# Mutating a nanobody against an Aha1-like domain protein

The target is an Activator of Hsp90 ATPase homologue 1/2-like C-terminal domain-containing protein from Parvularculaceae.

Target sequence: MQAFTWKLLLATPIDQVYDALATDRGRAKFWAERTEENNGVVRFYFPNGERCDAEIVAADRPLRFCIRYFDALTDFLLADVDGKTELTLKVNEAPAEDWLAAYAGWVSVLMNMKAVLDHGADLRNHDPGRSWDLGFVDN

Starting nanobody, numbered sequentially along the chain: EVKLVESGGGLVQPGGSLRLSCAASGSSFTFSAMGWYRQTPGKQRDLVADITVLGRTNYGDSVKGRFTISRDNTKNTVYLQMNSLKPEDTAVYYCYGSRMRSSKYWGQGTQVTVSS

In silico complex, binder last:
């Protein structure tokens, strides 16, 4: 399947954006209910009980965090723009079965990231029975 | 590469039982749903049963009360207990797994034959 790219402009400074991506505490605020990083692998725990083990491919603080997430090469690139952060997400090698879910799902995750980091608002419903697999964009 | 491998099919007499298993290999993730479809020659695949990662089940009308679906999320494996089998249950049974309902990974299929 084709690679895809999303971009996001954050008012949050680059080091804080990187730490939101690259730490268990940061990821729990917008991305998953929790994560556990061990020996270069991040285990994601989602509200509906889904799990993913994502190998860290690169961790070049504060400019790049790259993991293999649901088998897709998922590359976060950060640039400081006058005290703000331009985040570029590049996703490559997503399985064809998952491509549409990944393409659309990242918009949801990125908007929640912006809401949390720039505005202190968690948009997620946190309900195990109302998650992405049932069409809920807010979980 | 993610692969789904079915087992447990075969020949059984009417009124008998079979237990199908399907294990996912090569996956670094759990599926949001796993289940079974079946197909007779010349027809489309019909839902038999599926189950979400949280245990919510859905059954086709013709199998309700006779079939029970379950899963082991730690093994990424789904099971189908088929009781009170009828000749009409004869089909190729396909395992599936998905992260969204519209995008499915499929197994190769296993034959179930219910015959006297």
């Amino acid at each position: 399947m084709q690679a895809f790219t999303w971009k996001l402009l954050l008012a949050t400074p680059i080091d804080q954006v990187y730490d939101a991506l690259a730490t268990d505490r940061g990821r729990a605020k917008f991305w998953a209910e929790r994560t556990e990083e061990n020996n270069g692998v991040v285990r994601f725990y989602f509200p509906n009980g889904e799990r993913c083990d994502a190998e860290i491919v690169a961790a070049d603080r504060p400019l790049r965090f790259c993991i293999r997430y649901f088998d897709a090469l998922t590359d976060f690139l950060l640039a400081d723009v006058d005290g703000k952060t331009e985040l570029t997400l590049k996703v490559n090698e997503a399985p064809a079965e998952d491509w549409l879910a990944a393409y659309a799902g990242w918009v949801s995750v990125l908007m929640n990231m912006k809401a949390v980091l720039d505005h202190g608002a968690d948009l997620r419903n946190h309900d195990p029975g109302r998650s992405w697999d049932l069409g809920f964009v807010d979980n | 590469e993610v692969k789904l491998v079915e087992s447990g099919g075969g020949l059984v007499q009417p009124g008998g039982s079979l237990r199908l298993s399907c294990a996912a290999s090569g996956s670094s993730f759990t599926f949001s749903a796993m289940g079974w479809y079946r197909q007779t020659p010349g027809k489309q695949r019909d839902l038999v049963a599926d189950i979400t990662v949280l245990g919510r089940t859905n059954y086709g009308d013709s199998v309700k009360g006779r079939f029970t679906i379950s899963r082991d999320n730690t093994k990424n494996t789904v099971y189908l207990q088929m009781n009170s089998l009828k000749p009409e249950d004869t089909a190729v049974y396909y395992c599936y797994g998905s992260r969204m309902r519209s995008s499915k990974y499929w197994g190769q299929g296993t034959q179930v034959t219910v015959s006297s």

Every structure and binding outcome here is a computed prediction, not a measurement.

## 1. F29V/V53H/S103H

Does F29V/V53H/S103H raise the nanobody's predicted binding? It doesn't; it lowers it. In the starting binder, F29 in CDR1 rests against target C52, F70 and D71, V53 in CDR2 meets target N48 and G49, and S103 in CDR3 hydrogen-bonds to the backbone of target E97. The mutant has no reliable placement, and any of the mutations could be responsible. The starting sequence remains the working design.

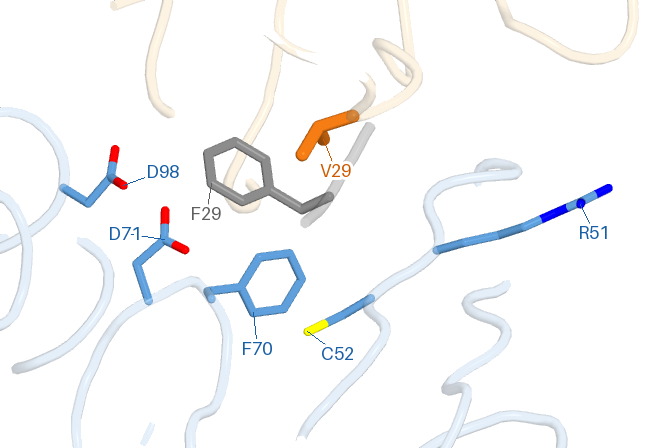
F29V near target C52, F70 and D71, with the old side chain gray, the new one orange and target residues blue. Dashes in these pictures mark polar contacts in a single prediction; a bond that most other predictions lack is treated as absent in the text.

## 2. F29L

Is the F29L design predicted to bind more tightly than the working design? No, less tightly. Leucine keeps the position hydrophobic but gives up the flat ring that lies against target C52, F70 and D71. Its own contacts are uncertain, yet this single mutation suggests that being hydrophobic is not enough here. Ring shape or size probably matters, and F29 stays.

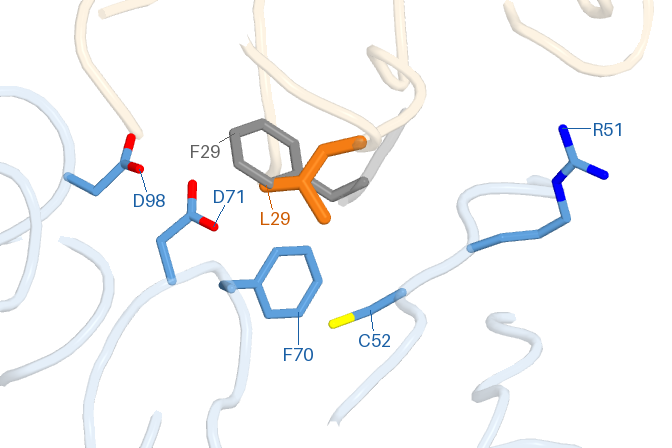
F29L beside target R51, C52, F70 and D71.

## 3. G26N/S103A/Y105G

Does G26N/S103A/Y105G improve or worsen modelled binding? It worsens it. Binder G26 only grazes target D71, but S103 bonds to the backbone of target E97, and Y105 lies across target E97 and D98, hydrogen-bonding to the latter. Alanine and glycine remove both hydroxyls and the ring. That loss is a plausible cause, though no dependable complex emerges to confirm it, and nothing carries forward.

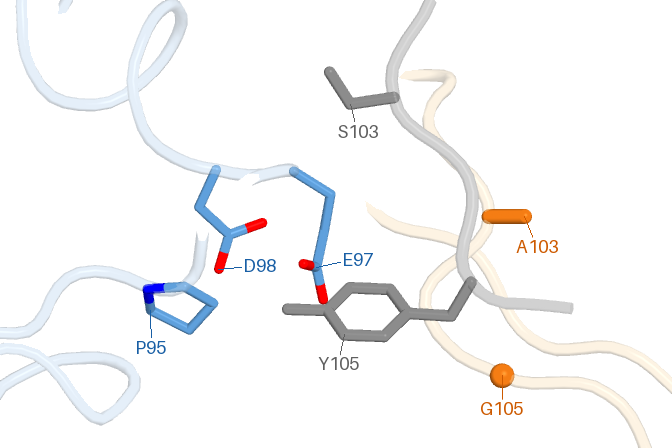
Y105G and S103A beside target P95, E97 and D98.

## 4. F29V/S103W

Does F29V/S103W reduce how well the binder holds the target? Yes, the predicted hold is reduced. Valine is short for the space binder F29 fills beside target F70, while tryptophan puts a bulky ring where S103 makes a close hydrogen bond to target E97. Either could disturb the fit, but the new arrangement is unresolved. The working design stands.

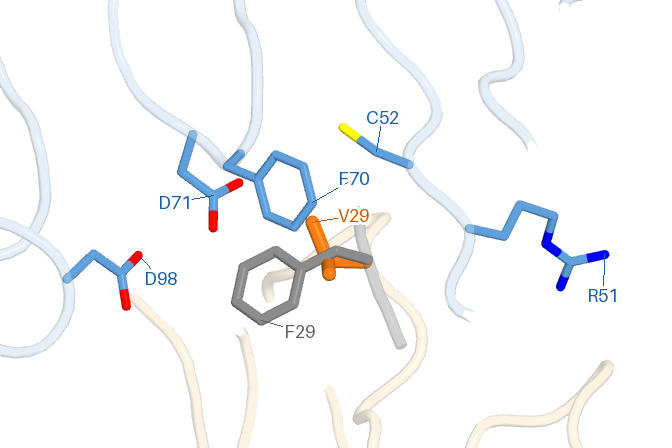
F29V with target C52, F70, D71 and D98.

## 5. T30D/Y105N

Does T30D/Y105N raise binding? It doesn't; computed binding falls, and the design is set aside without a trustworthy geometry. Binder T30 pairs backbone to backbone with target R51 and also bonds to that backbone through its side chain. Aspartate might seem a natural partner for arginine, but it lacks threonine's hydroxyl donor and would sit near acidic target E50. Losing the binder's Y105 ring could equally explain the result.

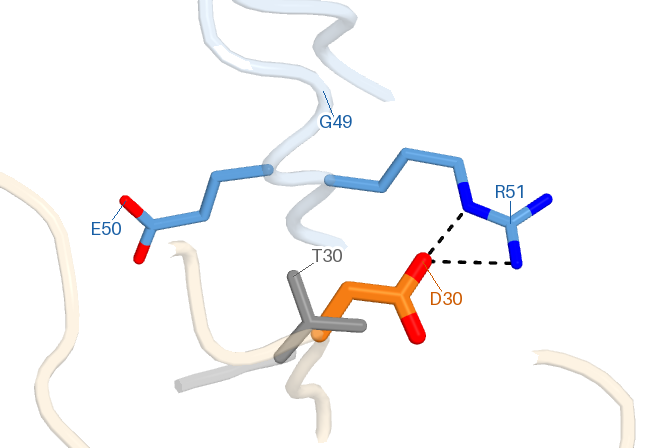
T30D alongside target G49, E50 and R51.

## 6. F29R/L54N/M100F

Should we expect F29R/L54N/M100F to bind more tightly than the working design? No, the prediction is looser binding. Binder F29 ordinarily touches target F70 and its neighbors, L54 touches target N48 and P128, and M100 touches target A101 and W132. Making the first two charged or polar may sacrifice hydrophobic contact, although the mutant cannot be positioned with confidence. None of these is kept.

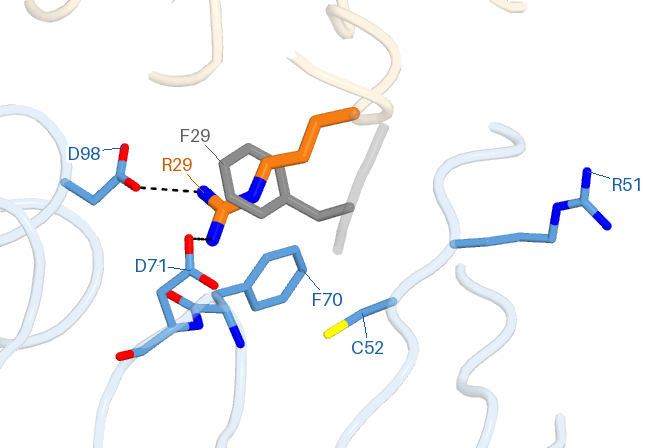
F29R near target R51, C52, F70 and D71.

## 7. G26I

Can you tell whether G26I improves or worsens predicted binding? It improves it. Binder G26 only brushes target D71, and isoleucine makes no lasting target contact at all. Elsewhere, binder V53 loses touch with target N48. These contacts don't explain the gain, though replacing a flexible glycine might steady CDR1. G26I enters the working design.

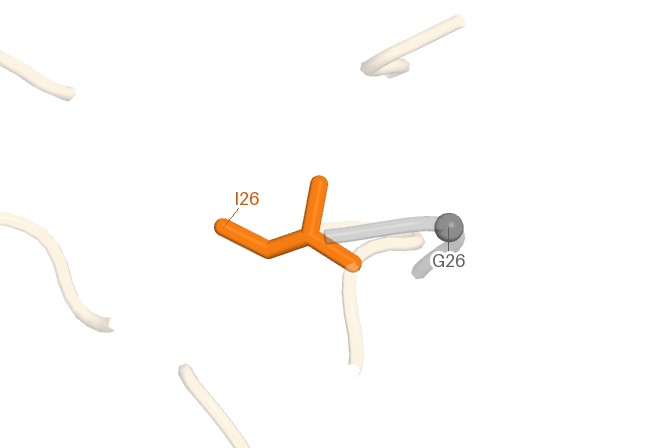
G26I, with no target residue close enough to be drawn.

## 8. S103T/Y105H

Does S103T/Y105H weaken the binder's hold? Yes, the modelled hold is weaker. Binder T103 keeps the bond to the backbone of target E97 and adds a backbone-to-backbone one. Binder H105 still touches target E97 and hydrogen-bonds to D98, but no longer lies against D98, and binder R99 loses its salt bridge to that same aspartate. The losses around target D98 seem to outweigh the added bond, so both mutations are dropped.

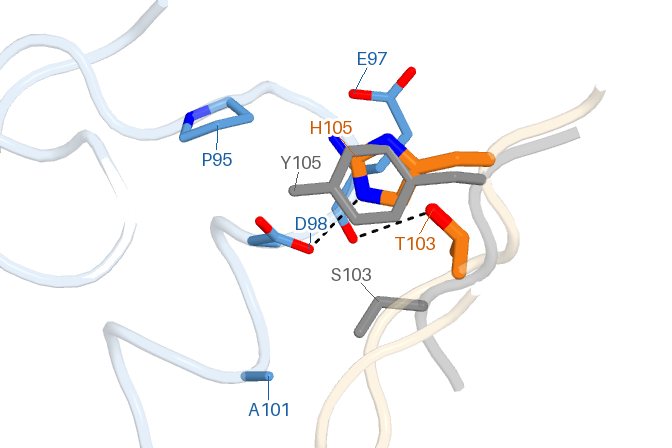
Y105H and S103T with target P95, E97, D98 and A101.

## 9. T30S/S32D

Does T30S/S32D raise predicted binding? It doesn't; it lowers it sharply. In the working design, binder S32 sits against target D133, with target E50 nearby, so aspartate would bring a negative charge between two others. T30S keeps a hydroxyl that could bond to target R51 but loses a methyl group. Repulsion is an appealing explanation, though the paired mutations and an uncertain structure leave it unproven. Neither is retained.

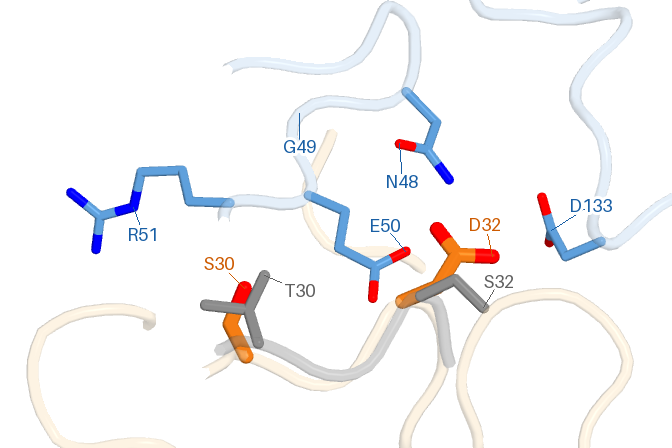
S32D and T30S near target E50, R51 and D133.

## 10. V53A/M100H

Does V53A/M100H bind more tightly than the working design in the model? Yes, more tightly. Binder A53 still reaches target G49 despite its smaller size. H100 keeps methionine's contacts with target A101 and W132, adds target D133, and hydrogen-bonds to the W132 backbone. Binder R101 also gains a bond to the backbone of target L134, while L54 loses target P128.

A ring that can hydrogen-bond plausibly suits this partly polar patch, but the credit cannot be divided. Both mutations carry forward.

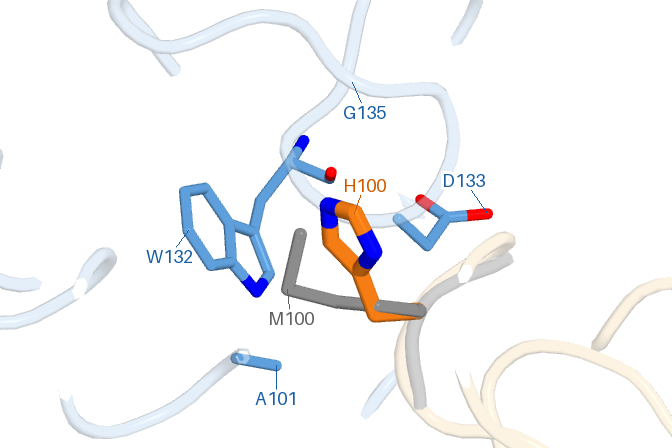
M100H beside target A101, W132, D133 and G135.

## 11. S32G/S103L

Does S32G/S103L improve or worsen computed binding? It worsens it greatly. Glycine removes the binder side chain that touches target D133 and may loosen CDR1. Leucine cannot supply the hydroxyl with which binder S103 bonds to the backbone of target E97. With no convincing bound arrangement, both remain possible causes, and the working design is unchanged.

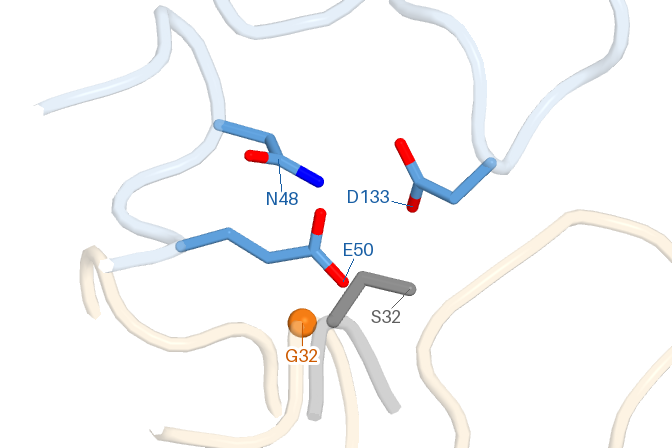
S32G near target N48, E50 and D133.

## 12. S32N/L54F

Does S32N/L54F loosen the binder's grip? Yes, the predicted grip is far weaker. Both side chains grow, one where binder S32 meets target D133 and the other where L54 meets target N48 and G49. Asparagine is uncharged, so crowding is a likelier explanation than charge repulsion, although the new contacts cannot be read reliably. The design is discarded.

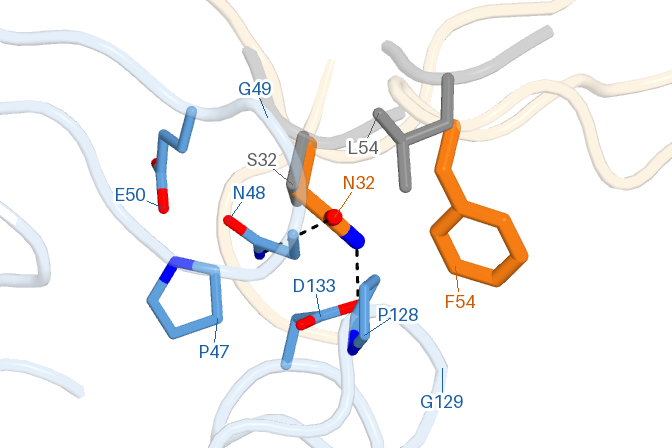
S32N and L54F among target N48, G49, E50, P128 and D133.

## 13. S27G/F29I/T30A

Does S27G/F29I/T30A raise binding? It doesn't; predicted binding drops steeply. Binder S27 has only a glancing contact with target D53, but F29I removes the ring beside target F70, and T30A removes the hydroxyl that bonds to the backbone of target R51. Together they may undermine how CDR1 lines up with the target strand. The model finds no clear placement, and the existing loop stays.

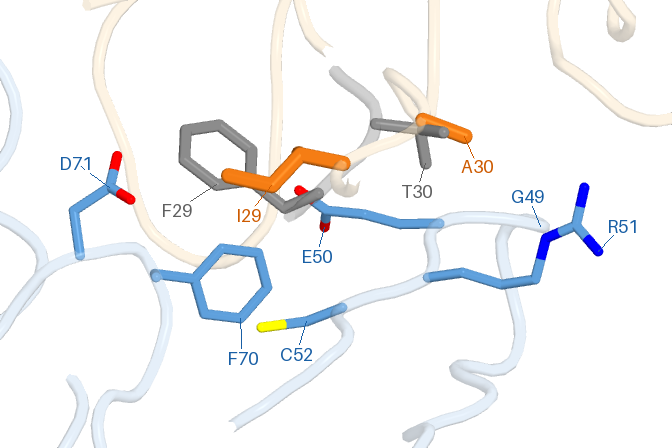
F29I and T30A beside target R51, C52, F70 and D71.

## 14. S28T/S32A/Y105W

Is S28T/S32A/Y105W expected to bind more tightly than the working design? Yes, it is predicted to be tighter. Binder T28 preserves serine's backbone pairing with target D53 and its hydrogen bond to target D71. A32 touches target E50 as well as D133. W105 still covers target E97 and D98, extends to P95, and hydrogen-bonds to E97 where tyrosine bonded to D98.

A broader ring against proline and a compact methyl between the acids could both help, but neither is tested alone. All three mutations join the working design.

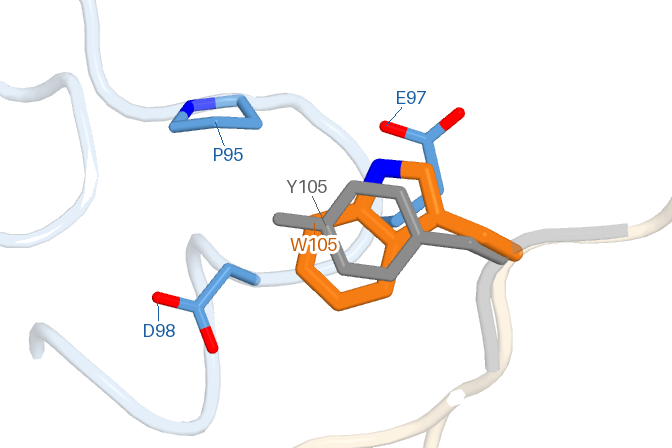
Y105W with target P95, E97 and D98.

## 15. R99H

Does R99H improve or worsen predicted binding? It worsens it. In the working design, R99 in CDR3 forms salt bridges with target E50 and D98 and leans on target F70. Histidine touches all three and hydrogen-bonds to E50, but both salt bridges disappear. Being shorter and mostly neutral, it probably cannot replace a positive charge spanning two acids. R99 stays.

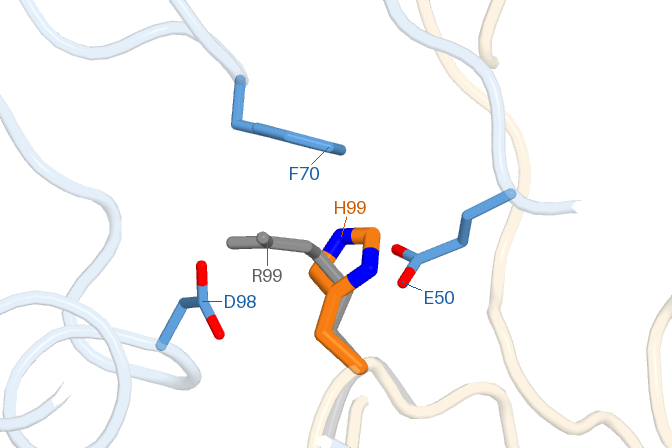
R99H among target E50, F70 and D98.

## 16. F29L/L54R

Does F29L/L54R reduce the binder's hold? Yes, the computed hold is much reduced. Binder L29 keeps target F70 but loses C52 and D71, while R54 keeps target N48 and P128 but loses G49. The side-chain bonds from binder T28 to target D71 and from T30 to target R51 also vanish, though R99 gains close contact with target E50. The disturbance appears to spread along CDR1. F29L was already unfavorable alone, so arginine's share is unclear, and neither is kept.

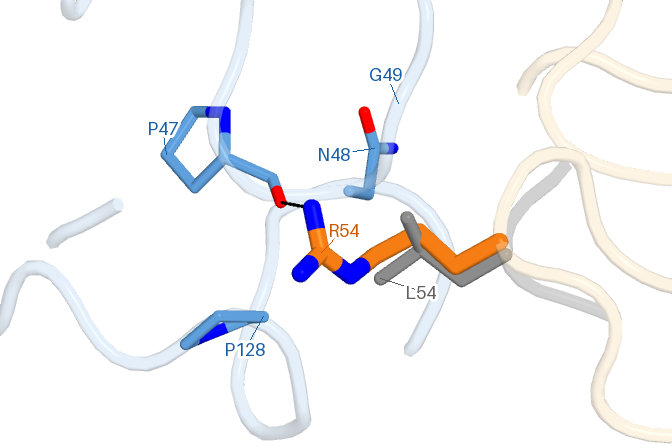
L54R near target P47, N48, G49 and P128.

## What does this target want from a binder?

The best design is G26I/S28T/S32A/V53A/M100H/Y105W. It is predicted to bind far better than the start, with moderate confidence in its modelled interface.

Final sequence: EVKLVESGGGLVQPGGSLRLSCAASISTFTFAAMGWYRQTPGKQRDLVADITALGRTNYGDSVKGRFTISRDNTKNTVYLQMNSLKPEDTAVYYCYGSRHRSSKWWGQGTQVTVSS

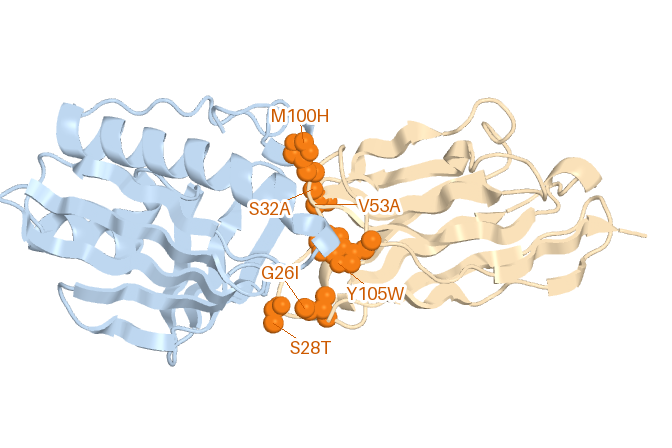
The whole final complex, with the target pale blue, the binder pale orange and side chains that differ from the start as orange spheres.

In CDR1, the predictions favor hydroxyl-bearing residues at 28 and 30, whose backbones pair with target D53 and R51, and phenylalanine between them against target C52, F70 and D71. Position 32 seems to suit a small side chain, alanine or serine. Isoleucine at 26 helps without a steady target contact. In CDR2, alanine at 53 suffices beside target G49, while leucine at 54 covers target N48, G49 and P128.

In CDR3, they favor arginine at 99 to bridge target E50 and D98. The best design also sets histidine at 100 against target A101, W132 and D133, arginine at 101 along the backbone of target D133 and L134, serine at 103 on the backbone of target E97, and tryptophan at 105 across target P95, E97 and D98.

The clearest things to avoid are F29L and R99H, each predicted to weaken binding alone. Less certainly, because they appear only in combinations, the predictions disfavor aspartate, asparagine or glycine at binder position 32, replacements for T30, L54 or S103, and side chains smaller than tyrosine at 105.